User: The target is the mRNA interferase PemK.

Target sequence: MVKFHPKKGTLLCCDFSVGFKAPEMVKIRPVVVVSPKLPGRPELCTVVPISSVEPTPLQQYHHKMNIDSLTPRLQQTDCWAKCDMIYTVALERLDRLREKEKSGKRVYLSKQITKEDLQAIEIAILNGLGLKKFLG

Starting antibody Fv: VH: EVQLVQSGAEVKKPGESLKISCKGSGYTFTNYGIGWVRQMPGKGLEWMGIIYLDDLDIRYSPSFQGQVTISADKSITTAYLQWSSLKASDTAMYYCARFEITIRKATLHWGQGTLVTVSS VL: DIVMTQTPLSSPVTLGQPASISCRSSQSLEDIVNYDHLYWLQQRPGQPPRLLIYEADIRDSGVPDRFSGSGAGTDFTLKISRVEAEDVGVYYCMQTLKEPVTFGGGTKVEIK

Computed backbone of the complex, before any changes:
């Protein structure tokens, strides 16, 4: 369980299974934290989801994740950040990603994505919001 | 204390219509649904379909599409399973169930069952 | 549809002895975040089903620790370490990864 606002660029698990309906993000998904902790809202965090489904067509608000940003299970497939799908959620929806050791034991971990991926995601967010004018 | 209370047992003849109910209490209807499960005498469990009570979206198992009608009355937190023309092969126990699966827990509640007997 | 195959169909067991039930799915029940959408249900005679195990190996609240689940992907096992008289009934595996929800055929546990 996430107790404190995670650092921007943290890869986590987010529960979209309650209160969300397609075509919104649904089910439990990997996410990247895209907001810092903001004054006055200690229990909220802004995230973008990660999908294993290749977007067709690929848009300026999508970003293919570098394998170095991903935890072992996610490295088994190509993954894309869907940066048009920006969600502010309560911290209670967030948890560390689950991994399985060869023994079958569950372990929970988080990971900082690469600086290159975080920058690309921030650019894709601006494209998804129609804010190209801030791209230099 | 979530409760699902189903309507009482029914004895019917082939060709008759029937509507059975499942009333939920002890929880707030949100983004989860009420599913229906058939159990024929001496047989296993069969998924029939589900209704989501927030938008009344209904999803049938292919085997039951067109065979039954699932509906709900959101104002009284009640789901329904309905036949327009019963067959003897509809004789079974029918359960309603609420599935809620979150990142931290799974919750699965069952109604007590409604026995439907269809005979001449 | 995901096909769920249970074995054995019947498991007569001497009181106090272990029982083991196998469930195999036609495709992996693991999602992208390593959640296994496999559940074990118990149905005692004359009663509705009851949840025993969710996520393949996590006991529901109030379920005795003699029940344990294991497995991942397509192969799952429910074990009862010491069968008691109250454990008589039919056990089902269930998957919720893809609609429609599907069940195994059931395994009847009985005292011999």

Reply: All structures and outcomes here are computed, with nothing measured in a lab.

User: Numbering the heavy chain (HC) and light chain (LC) each sequentially, what does HC T102G with LC V33Y do?

Reply: Predicted affinity falls sharply. LC Val33 nestles against target Cys13, Ile28, Arg29 and Pro30, while HC Thr102 only grazes PemK. The mutant cannot be placed reliably. Tyrosine may be too bulky, or glycine may loosen CDR-H3.

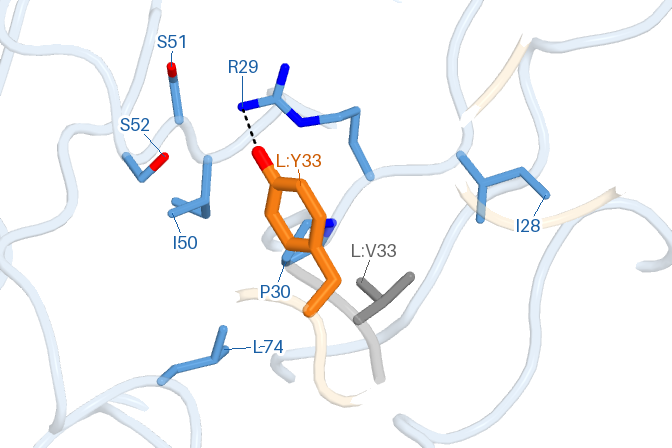
LC V33Y near target Ile28, Arg29 and Pro30, with the old side chain gray, the new one orange and target residues blue. Here and below, any dashes link polar atoms that lie close in one sampled model; a bond that most other predictions lack is treated as absent in the text.

User: What about LC D31W with LC E55Q?

Reply: The pair is computed to be strongly unfavorable. LC Asp31 hardly meets target Arg73, but LC Glu55 forms a salt bridge with target Arg98. Losing that charge may matter, though no dependable structure confirms it.

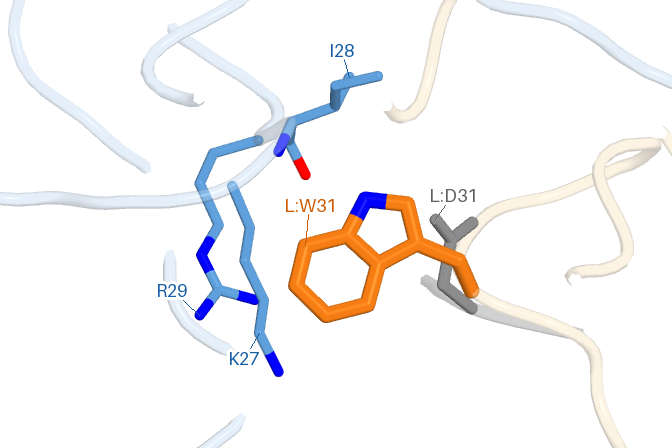
LC D31W overlaid on the earlier pose, near target Lys27, Ile28 and Arg29.

User: And HC I103L?

Reply: Predicted affinity rises, making this mutant the working design. In CDR-H3, leucine keeps isoleucine's contacts with target Asp15 and Ile28 and trades Asp95 for Cys13, possibly a better partner for a nonpolar side chain.

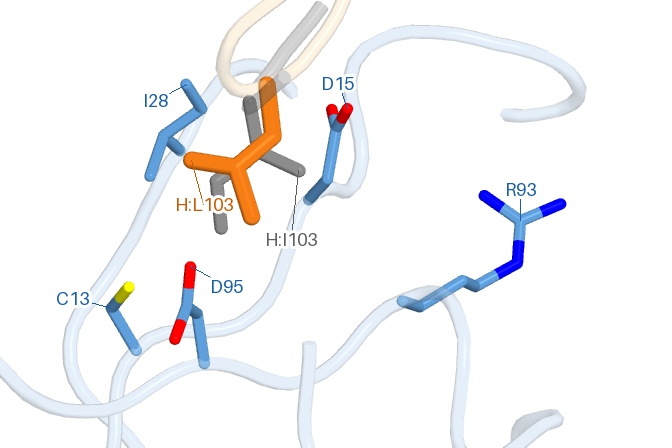
HC I103L among target Cys13, Asp15, Ile28 and Asp95.

User: How do HC D55S and HC E100R fare?

Reply: Predicted affinity increases, and both are kept. HC Glu100 has no stable partner, whereas arginine pairs with target Asp15 and rests on Val18. In CDR-H2, HC positions 54 and 55 lose their salt bridges to target Lys21. A positive charge near target Asp15 plausibly outweighs that, but neither substitution is tested alone.

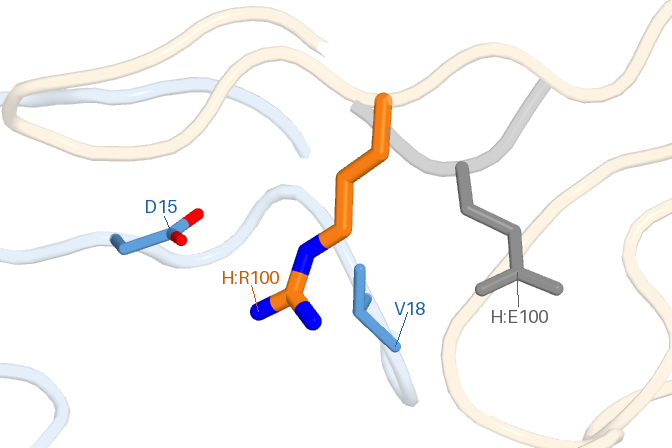
HC E100R beside target Asp15 and Val18.

User: What about HC R104Q with LC I32D?

Reply: Predicted affinity decreases greatly. HC Arg104 forms a salt bridge with target Asp95, and LC Ile32 lies against target Pro30, Ser52 and Leu74. With no trustworthy mutant structure, both the lost positive charge and an acid on a largely nonpolar patch are suspects.

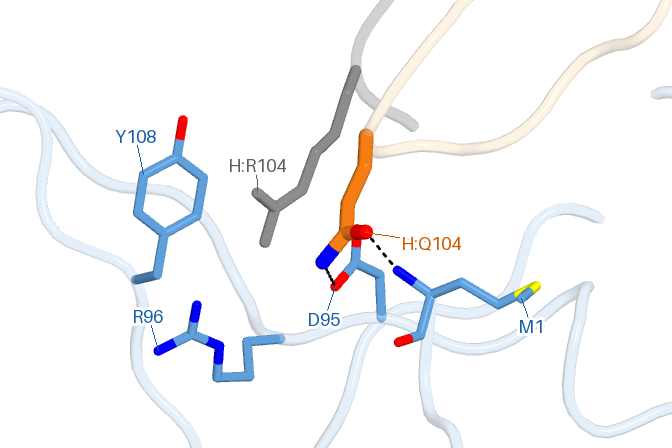
HC R104Q near target Asp95, Arg96 and Tyr108.

User: And LC E55S?

Reply: This substitution is computed to be strongly unfavorable. In the working design, this CDR-L2 glutamate bridges target Arg98 and Arg106. The mutant finds no convincing placement, probably because short, neutral serine cannot replace those charge pairs.

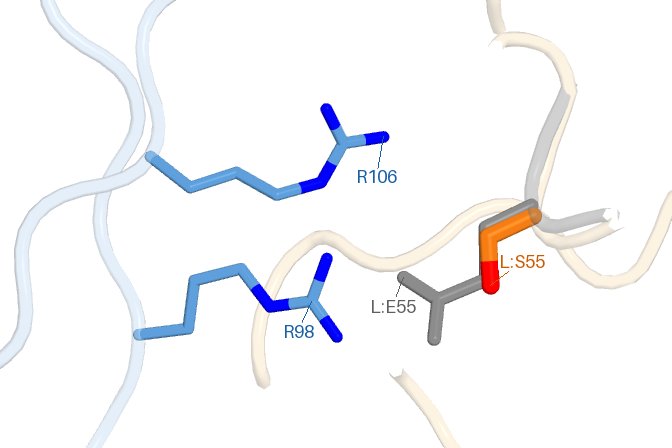
LC E55S overlaid on the earlier pose, with target Arg98 and Arg106.

User: What does LC Y35N do?

Reply: Predicted affinity falls steeply. The CDR-L1 tyrosine lies against target Ile28 and Arg98, while asparagine offers only a hydrogen bond to Arg98. That bond seems a poor replacement for the ring's broad surface.

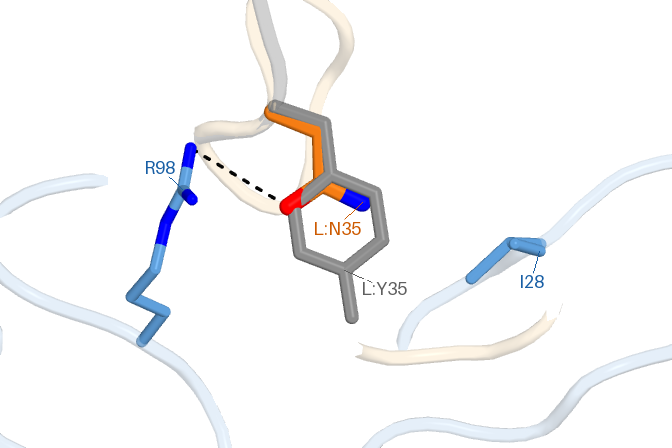
LC Y35N beside target Ile28 and Arg98.

User: And LC V33A with LC Y35F?

Reply: Predicted affinity decreases sharply. Alanine trims the side chain touching target Cys13, Arg29 and Pro30, and phenylalanine removes the hydroxyl from the ring beside target Arg98. The mutant's placement is uncertain, and either loss could be responsible.

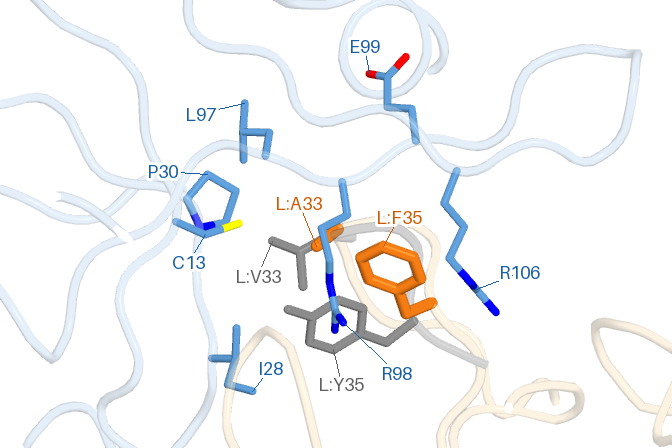
LC V33A and LC Y35F near target Cys13, Ile28, Pro30 and Arg98.

User: How about LC E30L with LC D36S?

Reply: The pair is computed to be favorable and joins the working design. LC Leu30 replaces a salt bridge to target Arg73 with packing, and LC Ser36 gives up aspartate's bridge to target Lys100. HC Arg100 also gains a hydrogen bond to target Ser17. These CDR-L1 bridges appear dispensable, although which substitution helps is unresolved.

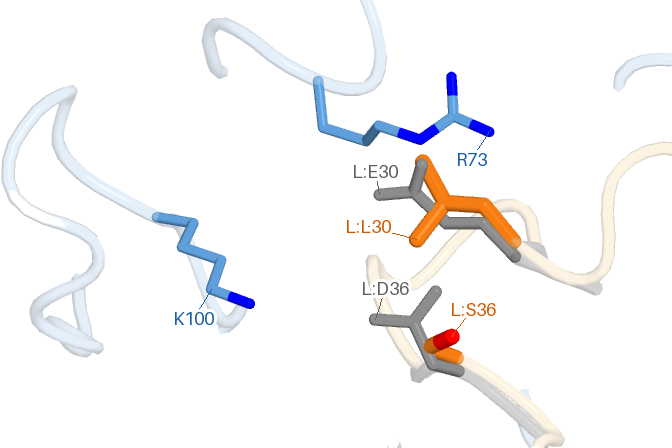
LC E30L and LC D36S with target Arg73 and Lys100.

User: What happens with HC L103W?

Reply: Predicted affinity falls. Tryptophan hydrogen-bonds to target Asp95 but loses leucine's packing against Asp15, Ile28 and Leu94, and LC Val33 parts from target Cys13. The large ring probably fits this shared patch poorly.

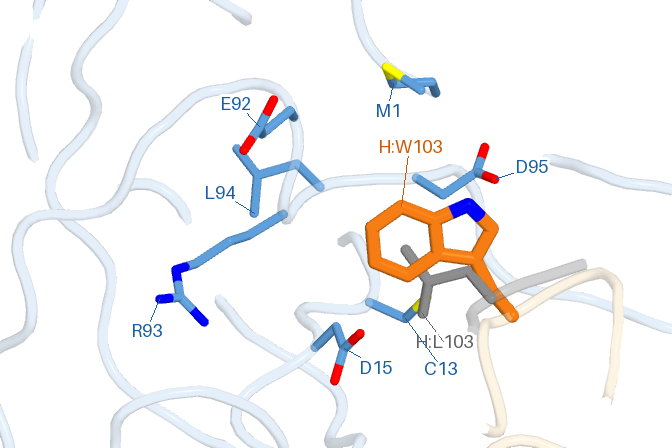
HC L103W among target Cys13, Asp15, Leu94 and Asp95.

User: And LC V33K?

Reply: It is computed to be strongly unfavorable. Lysine still reaches target Cys13 and Ile28 but loses valine's contacts with Arg29 and Pro30, while HC Leu103 comes away from target Ile28. A long, charged side chain seems ill suited to this mostly nonpolar site.

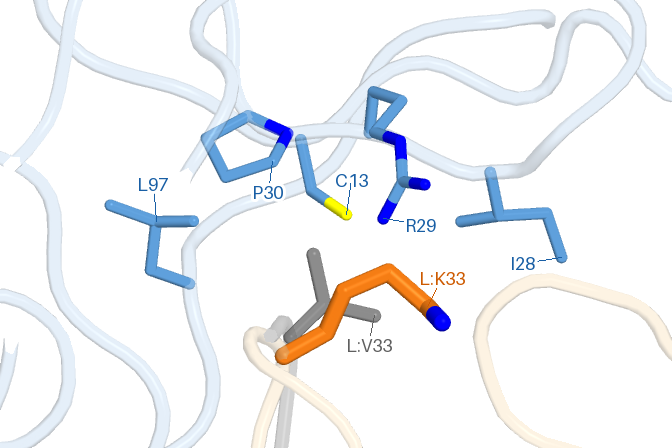
LC V33K near target Cys13, Ile28, Arg29 and Pro30.

User: What about HC D57K with LC E55Y?

Reply: Predicted affinity decreases greatly. HC Asp57 merely brushes target Lys21, whereas LC Glu55 holds target Arg98 and Arg106. No reliable complex emerges, but the serine mutant at LC position 55 suggests that losing the acid could suffice.

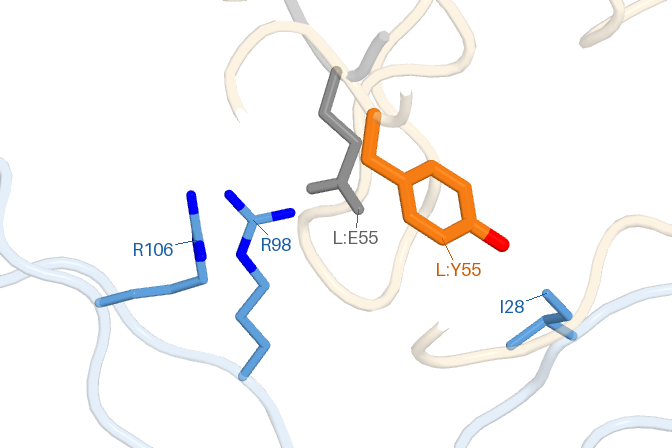
LC E55Y near target Ile28, Arg98 and Arg106.

User: How does HC R100K fare?

Reply: Predicted affinity is essentially unchanged, so arginine stays. Lysine loses the salt bridge to target Asp15 and the hydrogen bond to Ser17, and only skims Val18. The contacts do not explain this tolerance; perhaps positive charge nearby is enough.

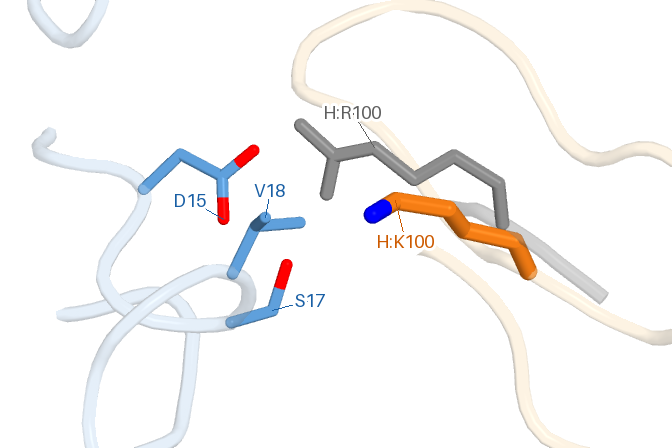
HC R100K beside target Asp15, Ser17 and Val18.

User: And HC L103I?

Reply: Predicted affinity rises, and isoleucine returns to the working design. It trades contact with target Leu94 for Cys14 and adds a backbone hydrogen bond to Arg98, while LC Ile32 gains target Ser51. Since leucine is favored in the starting background, the preference may depend on the intervening substitutions.

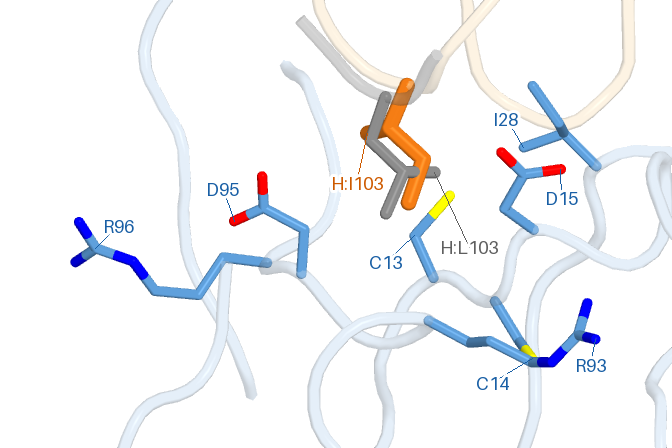
HC L103I among target Cys13, Cys14, Asp15, Ile28 and Asp95.

User: What does HC R104K with LC V33A do?

Reply: Predicted affinity falls sharply. HC Lys104 hydrogen-bonds to the backbone of target Glu92 instead of engaging Asp95 and Tyr108. Of valine's partners, LC Ala33 keeps only target Ile28, and HC Arg100 loses its bonds to target Asp15 and Ser17. Either substitution could contribute.

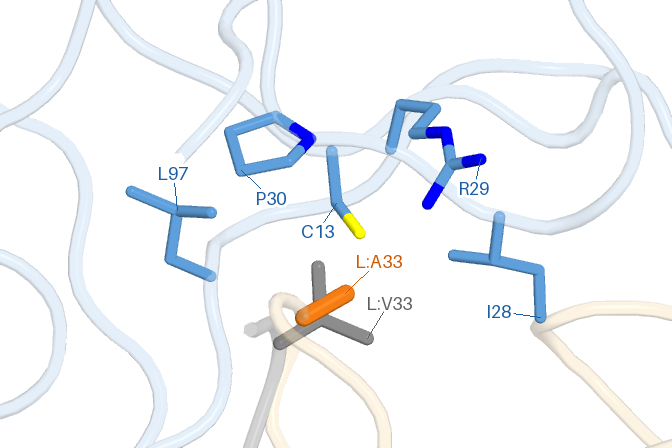
LC V33A near target Cys13, Ile28, Arg29 and Pro30.

User: And HC R104D with LC Y35N?

Reply: This mutant is computed to be strongly unfavorable and has no dependable placement. Aspartate may repel target Asp95, arginine's former partner. LC Tyr35 now only grazes target Arg98, but asparagine there is already costly in an earlier background, so the cause is ambiguous.

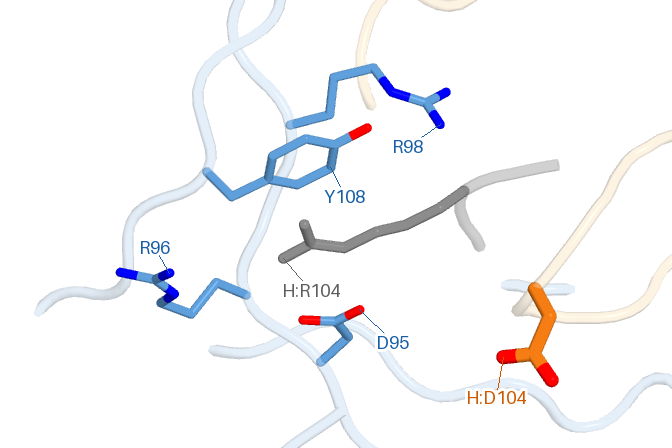
HC R104D overlaid on the earlier pose, near target Asp95, Arg96 and Tyr108.

User: What about HC R104W with LC E55D?

Reply: Predicted affinity decreases. Tryptophan gives up the salt bridge to target Asp95 and lies against Cys13, Leu97, Arg98 and Tyr108. LC Asp55 keeps glutamate's bridges to target Arg98 and Arg106, which may limit the damage, though the substitutions' effects cannot be separated.

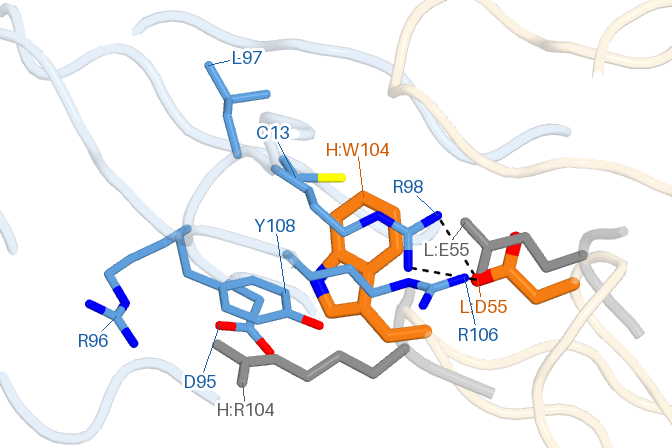
HC R104W and LC E55D with target Asp95, Arg98, Arg106 and Tyr108.

User: Which design ranks highest overall?

Reply: The working design with HC D55S, HC E100R, LC E30L and LC D36S, whose predicted affinity is far above that of the start.

Its sequence: VH: EVQLVQSGAEVKKPGESLKISCKGSGYTFTNYGIGWVRQMPGKGLEWMGIIYLDSLDIRYSPSFQGQVTISADKSITTAYLQWSSLKASDTAMYYCARFRITIRKATLHWGQGTLVTVSS VL: DIVMTQTPLSSPVTLGQPASISCRSSQSLLDIVNYSHLYWLQQRPGQPPRLLIYEADIRDSGVPDRFSGSGAGTDFTLKISRVEAEDVGVYYCMQTLKEPVTFGGGTKVEIK

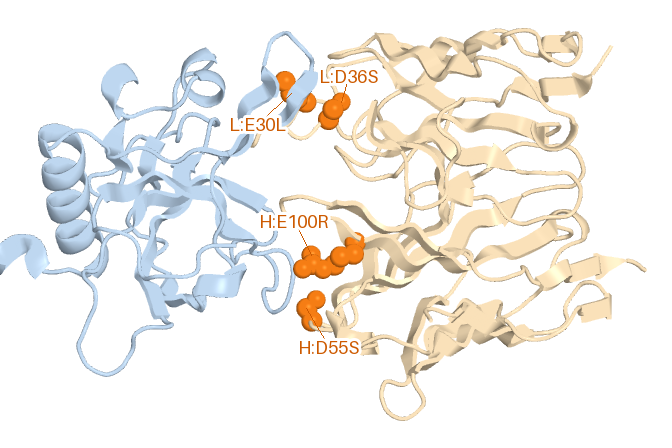
The final complex, with PemK pale blue, the binder pale orange and side chains that differ from the start as orange spheres.

User: What does PemK want from a binder?

Reply: The predictions favor a nonpolar center flanked by matched charges. LC Ile32, LC Val33 and isoleucine or leucine at HC position 103 cover the patch around target Cys13, Ile28 and Pro30, with LC Tyr35 nearby. LC position 55 favors an acid facing target Arg98 and Arg106. Arginine or lysine suits HC position 100 near target Asp15. HC Arg104 beside target Asp95 seems worth keeping, although it, like LC Ile32, is only changed in paired substitutions. The acids at LC positions 30 and 36 can go together.

The predictions disfavor neutralizing LC Glu55, replacing LC Tyr35 with asparagine, and putting tryptophan at HC position 103 or lysine at LC position 33. Paired mutants also caution against shrinking or enlarging LC Val33.